Antibody substitutions at the surface of HisIE

The target is the histidine biosynthesis bifunctional protein HisIE, or a domain of it: MSNYELEEGKRLNLDFKKLRKVANCDTDVLPAVAQDAQTGEVLILGYVNALALDTARETGMATFWSTSRNELWIKGKTSGDFLKLEEVRVNCEQNSLLYLVTPAGKGACHTKESTGQARSGCYYRRLDADGSLSFVRPEPTE

Our starting binder is an antibody Fv: VH: QVQLVQSGAEVKKPGASVKVSCKAFGYTDLFTLIHWVRQAPGQGLEWVGWIFILEGSTRYAQKFQGRVTMTRDTSISTAYMELSRLRSDDTAVYYCARQVLDSHPTLSSWGQGTMVTVSS VL: DIQMTQSPSSVSASVGDRVTIACQASQYIEFLLNWYQQRPGKAPQLLIYKASSLESGVPSRFSGSGSGTDFTLTINSLQPEDFATYYCQQYASTPFTFGGGTKLEIK

Computed backbone of the complex, before any changes:
Amino acid sequence: MSNYELEEGKRLNLDFKKLRKVANCDTDVLPAVAQDAQTGEVLILGYVNALALDTARETGMATFWSTSRNELWIKGKTSGDFLKLEEVRVNCEQNSLLYLVTPAGKGACHTKESTGQARSGCYYRRLDADGSLSFVRPEPTE
Amino acid sequence: QVQLVQSGAEVKKPGASVKVSCKAFGYTDLFTLIHWVRQAPGQGLEWVGWIFILEGSTRYAQKFQGRVTMTRDTSISTAYMELSRLRSDDTAVYYCARQVLDSHPTLSSWGQGTMVTVSS
Amino acid sequence: DIQMTQSPSSVSASVGDRVTIACQASQYIEFLLNWYQQRPGKAPQLLIYKASSLESGVPSRFSGSGSGTDFTLTINSLQPEDFATYYCQQYASTPFTFGGGTKLEIK
Repeated sequence: MSNYELEEGKRLNLDFKKLRKVANCDTDVLPAVAQDAQTGEVLILGYVNALALDTARETGMATFWSTSRNELWIKGKTSGDFLKLEEVRVNCEQNSLLYLVTPAGKGACHTKESTGQARSGCYYRRLDADGSLSFVRPEPTE
Repeated sequence: QVQLVQSGAEVKKPGASVKVSCKAFGYTDLFTLIHWVRQAPGQGLEWVGWIFILEGSTRYAQKFQGRVTMTRDTSISTAYMELSRLRSDDTAVYYCARQVLDSHPTLSSWGQGTMVTVSS
Repeated sequence: DIQMTQSPSSVSASVGDRVTIACQASQYIEFLLNWYQQRPGKAPQLLIYKASSLESGVPSRFSGSGSGTDFTLTINSLQPEDFATYYCQQYASTPFTFGGGTKLEIK
């Protein structure tokens, strides 16, 4: 499946092997959700080791660990759409994080709508009752 | 391709302060930590701290907390380290080194070093 | 703070020899370790990151291994330019501490 079909298509193709891949990276991580502090929108889910969390707190930038590249990852570094870290919350068992963030740019996702506008987050498609995908924000009509 | 050029050698008396500069040339990314690492004559490398170029936030080794201040001026691509209340055991070469945040935490580019001599 | 202990502190070797340098962390650091080479009068240069990955342009005679607390740098078939001081550095937590160094001298 092409990257375009994966990111923009209507066919469901979930990667249930994801957590096995995460467990095999070279560092211990836990999940971290980025949520827009003003709108409440969940933007992305990433993974964080101790170094990534320390970096995020010290720099004020939402920072993750790329489990596929085994390195620090700052969302939006290249595009200027980085996520300013407002607060870190910890769940009850201390095994996941919530990054409350303010997006600095137009969107937190690398993909764009057909208009060229960056998407605010990575959850831009819903799973419909028939098992296919549709866009949460409909394409503009002209 | 990034080159770091530091200010020249300094001779200081105990109790004085020194401010060392580190200017970046070539492609420079604001998502960068500038680390400061020192090396006393004939000794090993000792991490002093870092400054985040975009936001100006800092992290210092506890040994230097309260005596070191790191700053930067993004308009001229320059980072600074100021060390106060100098002692003879602060005599060292002070290096700046660059870490790109969205990458492996490595010090891939180093300045040429600045010798700071503290003597009475 | 995480202490990094290097051994030996110095080693004499001849061109063509194989040399192994050890680095031990005071606590578990996974693979989060770099190796640097410093020639006399020069700034350090990165050789290896993530314990075993060679930096671009580094000759294949350099290799790194280990994880957890015990790491090694190996130089196969020493060349004249390899006579320098080598430092390990952990980056698992701040301060990003260095080992004490290993000076490699020509015999």

The site spans a target helix bearing Leu51, Glu58 and Thr59, strands bearing Trp65, Glu71, Leu72 and Trp73, and loops that contribute Asp26, Thr27, Asp28, Met61, Ile74, Lys77 and Phe82. Numbering is sequential along each chain, rather than by an antibody convention. Every structure and binding effect we consider is computed, not measured. Each mutant is compared with the parent sequence, meaning the best design up to that point.

1. We begin with heavy-chain W50V in CDR-H2, where the tryptophan rests against target Glu58. The mutant is predicted to bind more weakly, so Trp50 stays. No reliable pose emerges for it, and we can only suppose that valine is too small to replace the broad indole ring.

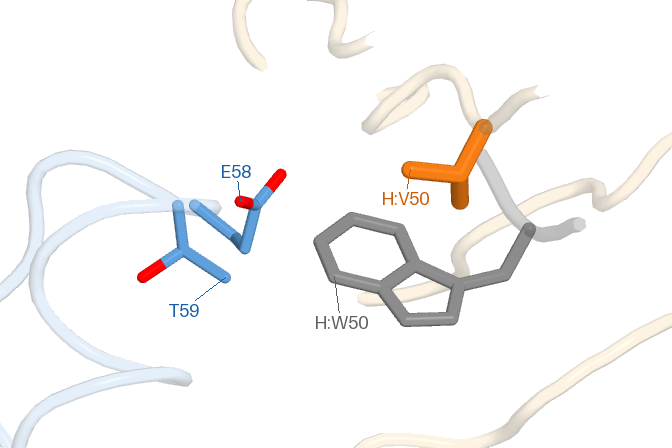
Heavy-chain W50V beside target Glu58 and Thr59, with the old side chain gray, the new one orange and target residues blue. Only one of the repeated predictions is pictured each time, with dashes for its possible hydrogen bonds; the text goes by what most predictions agree on, which may be fewer bonds.

2. In the same loop, heavy-chain S57T replaces a serine that hydrogen-bonds to the backbone of target Glu58. Predicted binding is about the same, and we keep serine. Threonine only grazes target Glu58 and Thr59, suggesting that this hydrogen bond contributes little.

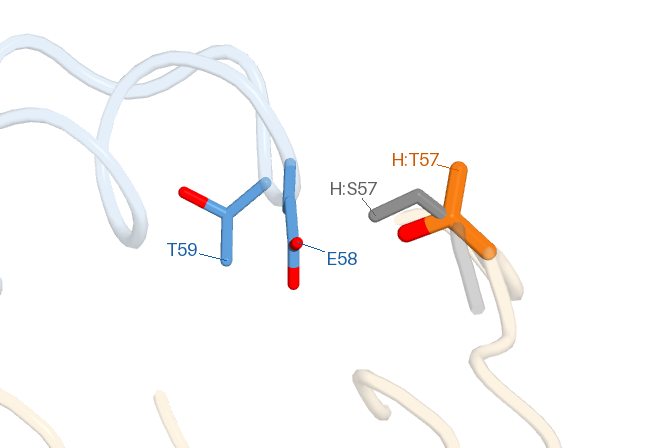
Heavy-chain S57T near target Glu58 and Thr59.

3. Heavy-chain H104L takes us to CDR-H3, where the histidine lies against target Glu71. The predicted effect is neutral, leaving the parent sequence unchanged. Leucine leans on the same glutamate, so this contact apparently does not require an imidazole ring.

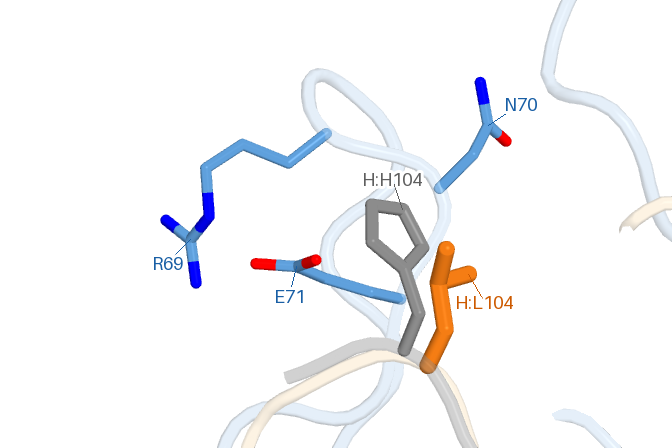
Heavy-chain H104L with target Arg69, Asn70 and Glu71.

4. Light-chain F31I/L32F changes two neighbours in CDR-L1: Phe31 touches target Asp26, and Leu32 touches target Trp65. The result is a large predicted gain, and this becomes the parent sequence. Ile31 still meets target Asp26, while Phe32 reaches both Leu51 and Trp65 of the target. Elsewhere, heavy-chain Leu101 contacts target Thr59, and light-chain Lys50 gains a salt bridge to target Asp26 and a hydrogen bond to the backbone of target Asn70. The new ring may fill a hydrophobic patch better, though this pair cannot tell us how to divide the credit.

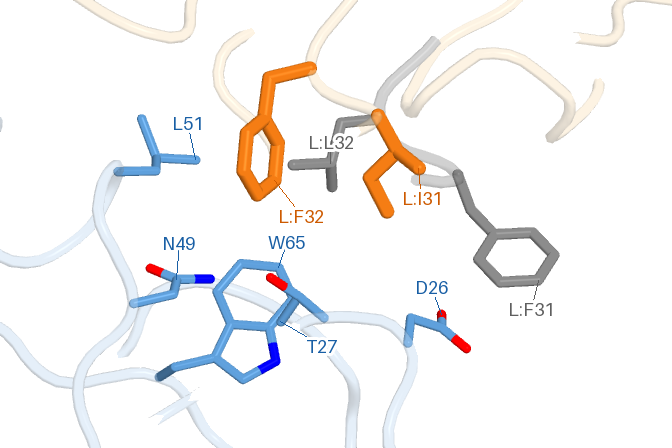
Light-chain F31I/L32F among target Asp26, Thr27, Asn49, Leu51 and Trp65.

5. Now consider heavy-chain S103G in CDR-H3. The serine hydrogen-bonds to target Glu71 and pairs, backbone to backbone, with target Leu72. This mutant is predicted to bind more tightly, and we carry it forward. Glycine keeps only the backbone bond, so the contacts do not explain the gain. Perhaps its flexibility lets the loop sit with less strain.

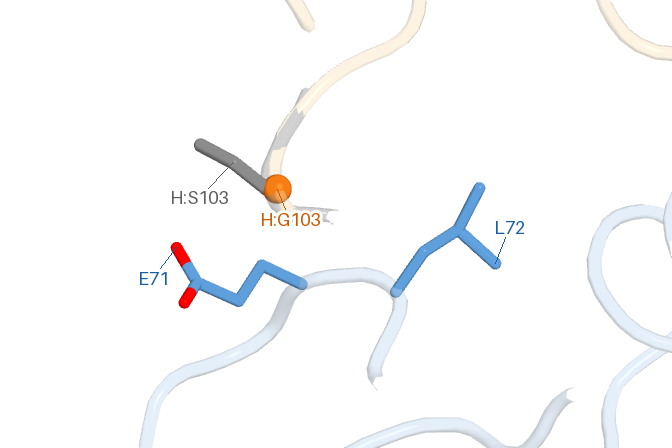
Heavy-chain S103G beside target Glu71 and Leu72.

6. Heavy-chain F31M alters a CDR-H1 ring nestled among target Met61, Ile74, Lys77 and Phe82. Predicted binding holds level, and phenylalanine remains. Methionine retains these contacts except Phe82, while heavy-chain Glu55 comes against target Met61. A flexible hydrophobic side chain seems an adequate substitute here.

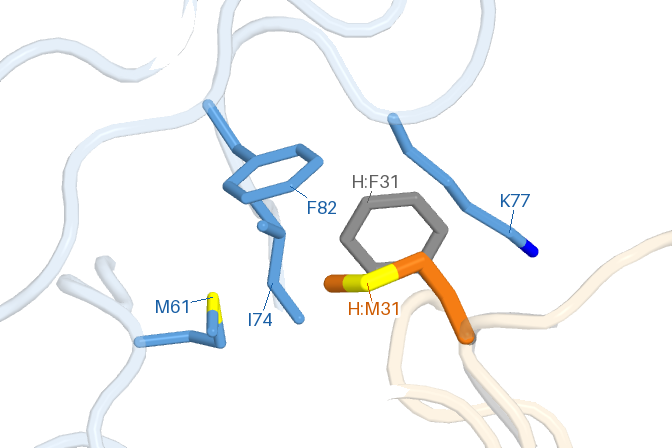
Heavy-chain F31M among target Met61, Ile74, Lys77 and Phe82.

7. Also in CDR-H1 is heavy-chain D29I/L33I. Asp29 forms a salt bridge with target Lys77, whereas Leu33 just brushes target Thr59. The predicted effect is negative, and neither substitution is kept. Ile29 finds no lasting partner, and Ile33 remains marginal. Heavy-chain Phe31 and Leu101 also lose contact with target Ile74 and Thr59, respectively. The missing charge pair is a plausible cause, but either substitution could contribute.

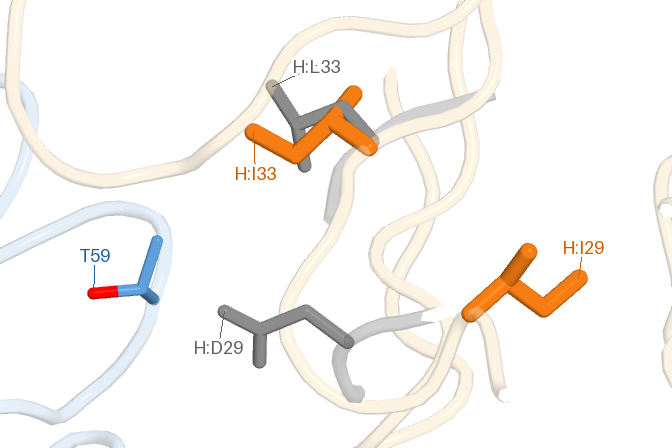
Heavy-chain D29I/L33I near target Thr59, with the old binder laid onto the new pose.

8. With heavy-chain F52P, we change a CDR-H2 ring that covers target Thr59 and Met61. We see a predicted loss and retain Phe52. Proline makes no sustained contact with the target. It probably leaves this patch uncovered, and its constrained backbone may also reshape the loop.

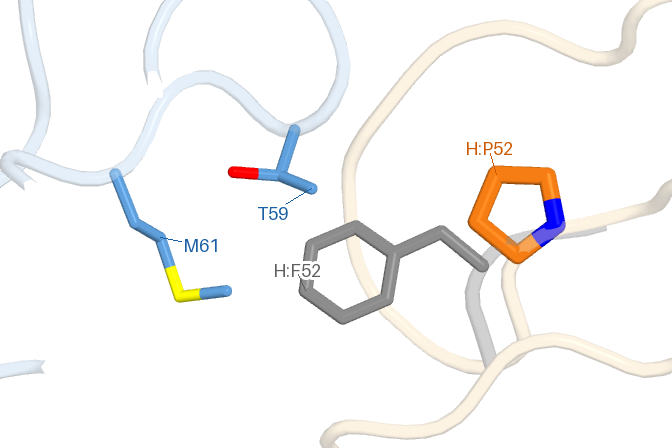
Heavy-chain F52P beside target Thr59 and Met61.

9. Further along CDR-H2, heavy-chain E55L replaces a glutamate that forms a salt bridge with target Lys84. The predicted effect is positive, and Leu55 joins the parent sequence. Leucine settles against target Gly60. Heavy-chain Trp50 and Ser57 now touch target Thr59, with Ser57 hydrogen-bonding to its backbone, while heavy-chain Leu101 lets go of that residue. A closer fit of the loop seems to outweigh the salt bridge.

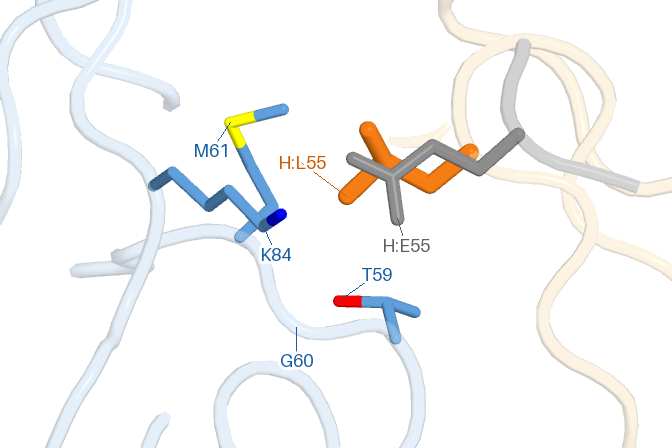
Heavy-chain E55L with target Thr59, Gly60, Met61 and Lys84.

10. Light-chain F32L returns leucine to the CDR-L1 position where phenylalanine contacts target Leu51 and Trp65. The mutant is predicted to bind more weakly, so we keep Phe32. Leucine only skims target Thr27 and Trp65. Heavy-chain Asp102 loses its salt bridge to target Lys77, and light-chain Glu30 trades its hydrogen bond to target Thr27 for simple contact. This single substitution supports a role for the ring in the gain of mutant 4, probably through its greater reach.

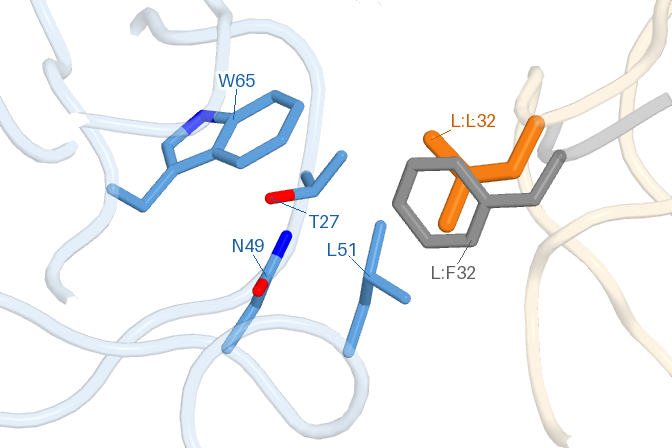
Light-chain F32L among target Thr27, Asn49, Leu51 and Trp65.

11. Next we combine heavy-chain D102L with light-chain E30K. Asp102, in CDR-H3, lies against target Ile74 and Lys77 and forms a salt bridge with the lysine. Glu30, in CDR-L1, hydrogen-bonds to target Thr27 and the backbone of target Asp28, close to that aspartate's like charge. The predicted loss is large, and the pair is dropped. Leu102 touches target Trp73 and Lys77, while Lys30 touches target Asp26 and Thr27 and bonds to the Asp26 backbone. Light-chain Phe96 replaces Phe32 against target Leu51, and light-chain Ile31 and Lys50 lose their interactions with target Asp26. Broken salt bridges may outweigh any relief of repulsion.

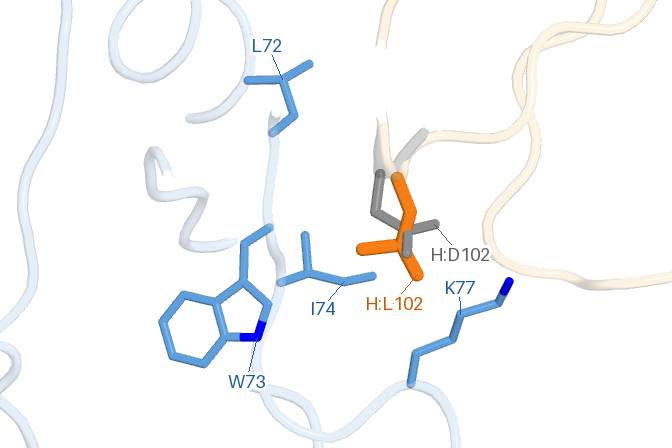
Heavy-chain D102L with target Leu72, Trp73, Ile74 and Lys77.

12. Heavy-chain L55I is paired with light-chain E30Y, changing the leucine on target Gly60 and the glutamate bonded to target Thr27 and Asp28. This mutant is predicted to bind far more weakly, and the parent sequence stands. Tyr30 rests on both of those loop residues and hydrogen-bonds to target Asp28, but Ile55 scarcely reaches target Thr59. Heavy-chain Trp50 and Ser57 lose their hold on that threonine, although new contacts appear elsewhere, including a hydrogen bond from the backbone of light-chain Thr94 to target Asp54. Isoleucine branches near the backbone and might unseat CDR-H2, but tyrosine could also be responsible.

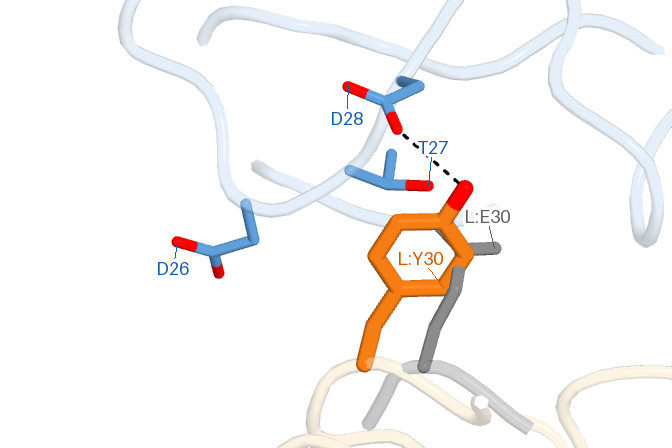
Light-chain E30Y beside target Asp26, Thr27 and Asp28.

13. Light-chain I31N puts a polar amide where the CDR-L1 isoleucine meets target Asp26. There is essentially no predicted change, and Ile31 stays. Asparagine has no persistent contact, and light-chain Lys50 loses its salt bridge to target Asp26. Light-chain Glu30 sheds both a hydrogen bond and a like-charge encounter with target Asp28. These effects may be small, or may cancel.

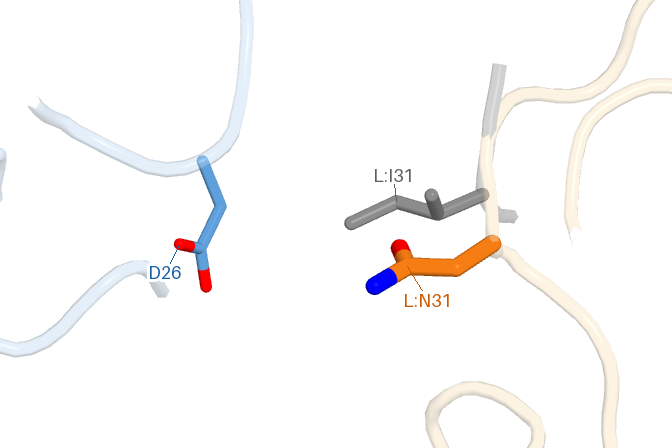
Light-chain I31N near target Asp26.

14. In CDR-H3, heavy-chain V100E replaces a valine lying just within reach of target Lys77. The predicted effect is neutral, so valine is retained. Glutamate forms no stable interaction with the target. An opposite charge nearby is evidently no guarantee of a salt bridge.

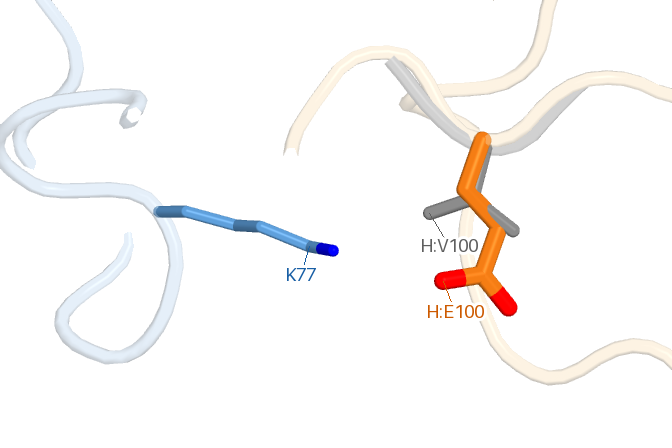
Heavy-chain V100E near target Lys77.

15. Here heavy-chain D102L appears alone, replacing the aspartate that touches target Ile74 and pairs with target Lys77. It brings a predicted loss and is set aside. Leucine contacts target Trp73, Ile74 and Lys77, but that surface apparently cannot compensate for the salt bridge. The loss is smaller than in mutant 11, suggesting that light-chain E30K adds a cost there.

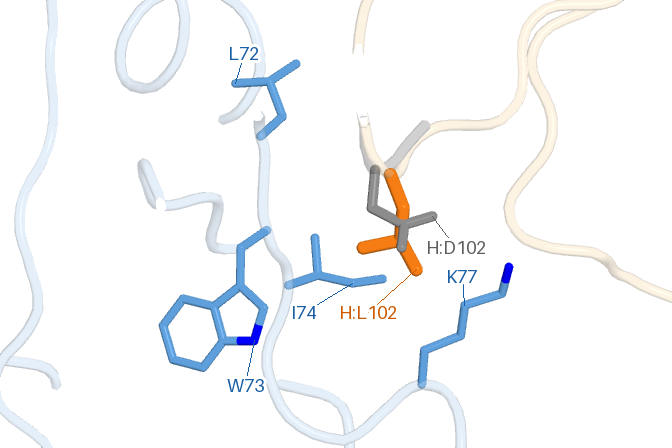
Heavy-chain D102L beside target Leu72, Trp73, Ile74 and Lys77.

16. Heavy-chain F52H exchanges the CDR-H2 ring over target Thr59 and Met61 for an imidazole. The predicted effect is strongly negative, and Phe52 stays. Histidine touches the same residues, but heavy-chain Leu55 shifts from target Gly60 to Met61, and heavy-chain Ser57 releases target Thr59. Light-chain Glu30 and Thr94 gain contacts with target Thr27 and Asp54, respectively. Together with the proline result, this suggests that a large nonpolar ring helps seat the loop.

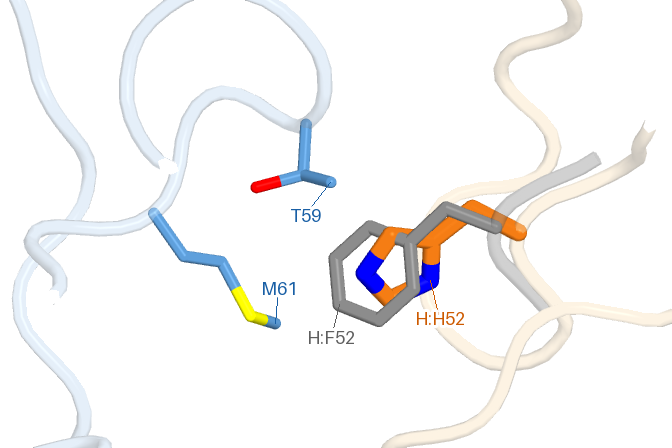
Heavy-chain F52H beside target Thr59 and Met61.

The best design overall is mutant 9, carrying heavy-chain E55L/S103G and light-chain F31I/L32F. Its interface is modelled with confidence, and it is predicted to bind far more tightly than the start.

Its sequence is: VH: QVQLVQSGAEVKKPGASVKVSCKAFGYTDLFTLIHWVRQAPGQGLEWVGWIFILLGSTRYAQKFQGRVTMTRDTSISTAYMELSRLRSDDTAVYYCARQVLDGHPTLSSWGQGTMVTVSS VL: DIQMTQSPSSVSASVGDRVTIACQASQYIEIFLNWYQQRPGKAPQLLIYKASSLESGVPSRFSGSGSGTDFTLTINSLQPEDFATYYCQQYASTPFTFGGGTKLEIK

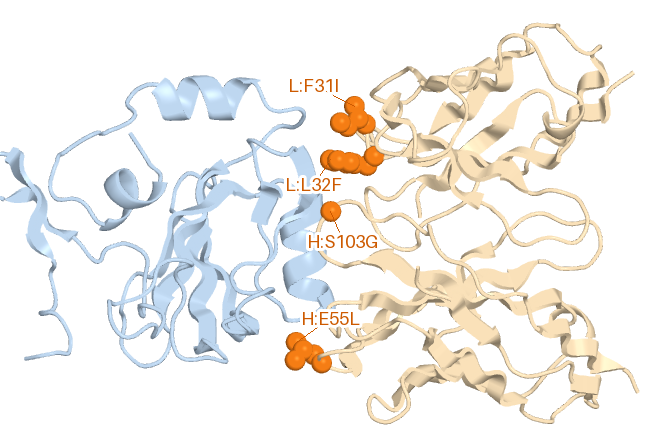
The whole final complex, with the target pale blue, the binder pale orange and side chains that differ from the start as orange spheres.

So what does HisIE want from a binder? The predictions favor phenylalanine at light-chain 32, against target Leu51 and Trp65, and at heavy-chain 52, against target Thr59 and Met61. Around the latter they favor bulky heavy-chain Trp50 and nonpolar heavy-chain Leu55. In CDR-H3 they prefer an acidic residue at 102, paired with target Lys77, and glycine at 103, whose backbone bonds to target Leu72.

Heavy-chain positions 31, 57, 100 and 104 and light-chain position 31 each tolerate the alternative tested alone. Heavy-chain Asp29 and light-chain Glu30 seem worth keeping, though that evidence comes only from paired substitutions. The predictions argue against shrinking the key aromatic residues, putting a polar ring at heavy-chain 52, or trading the charge at heavy-chain 102 for hydrophobic contact.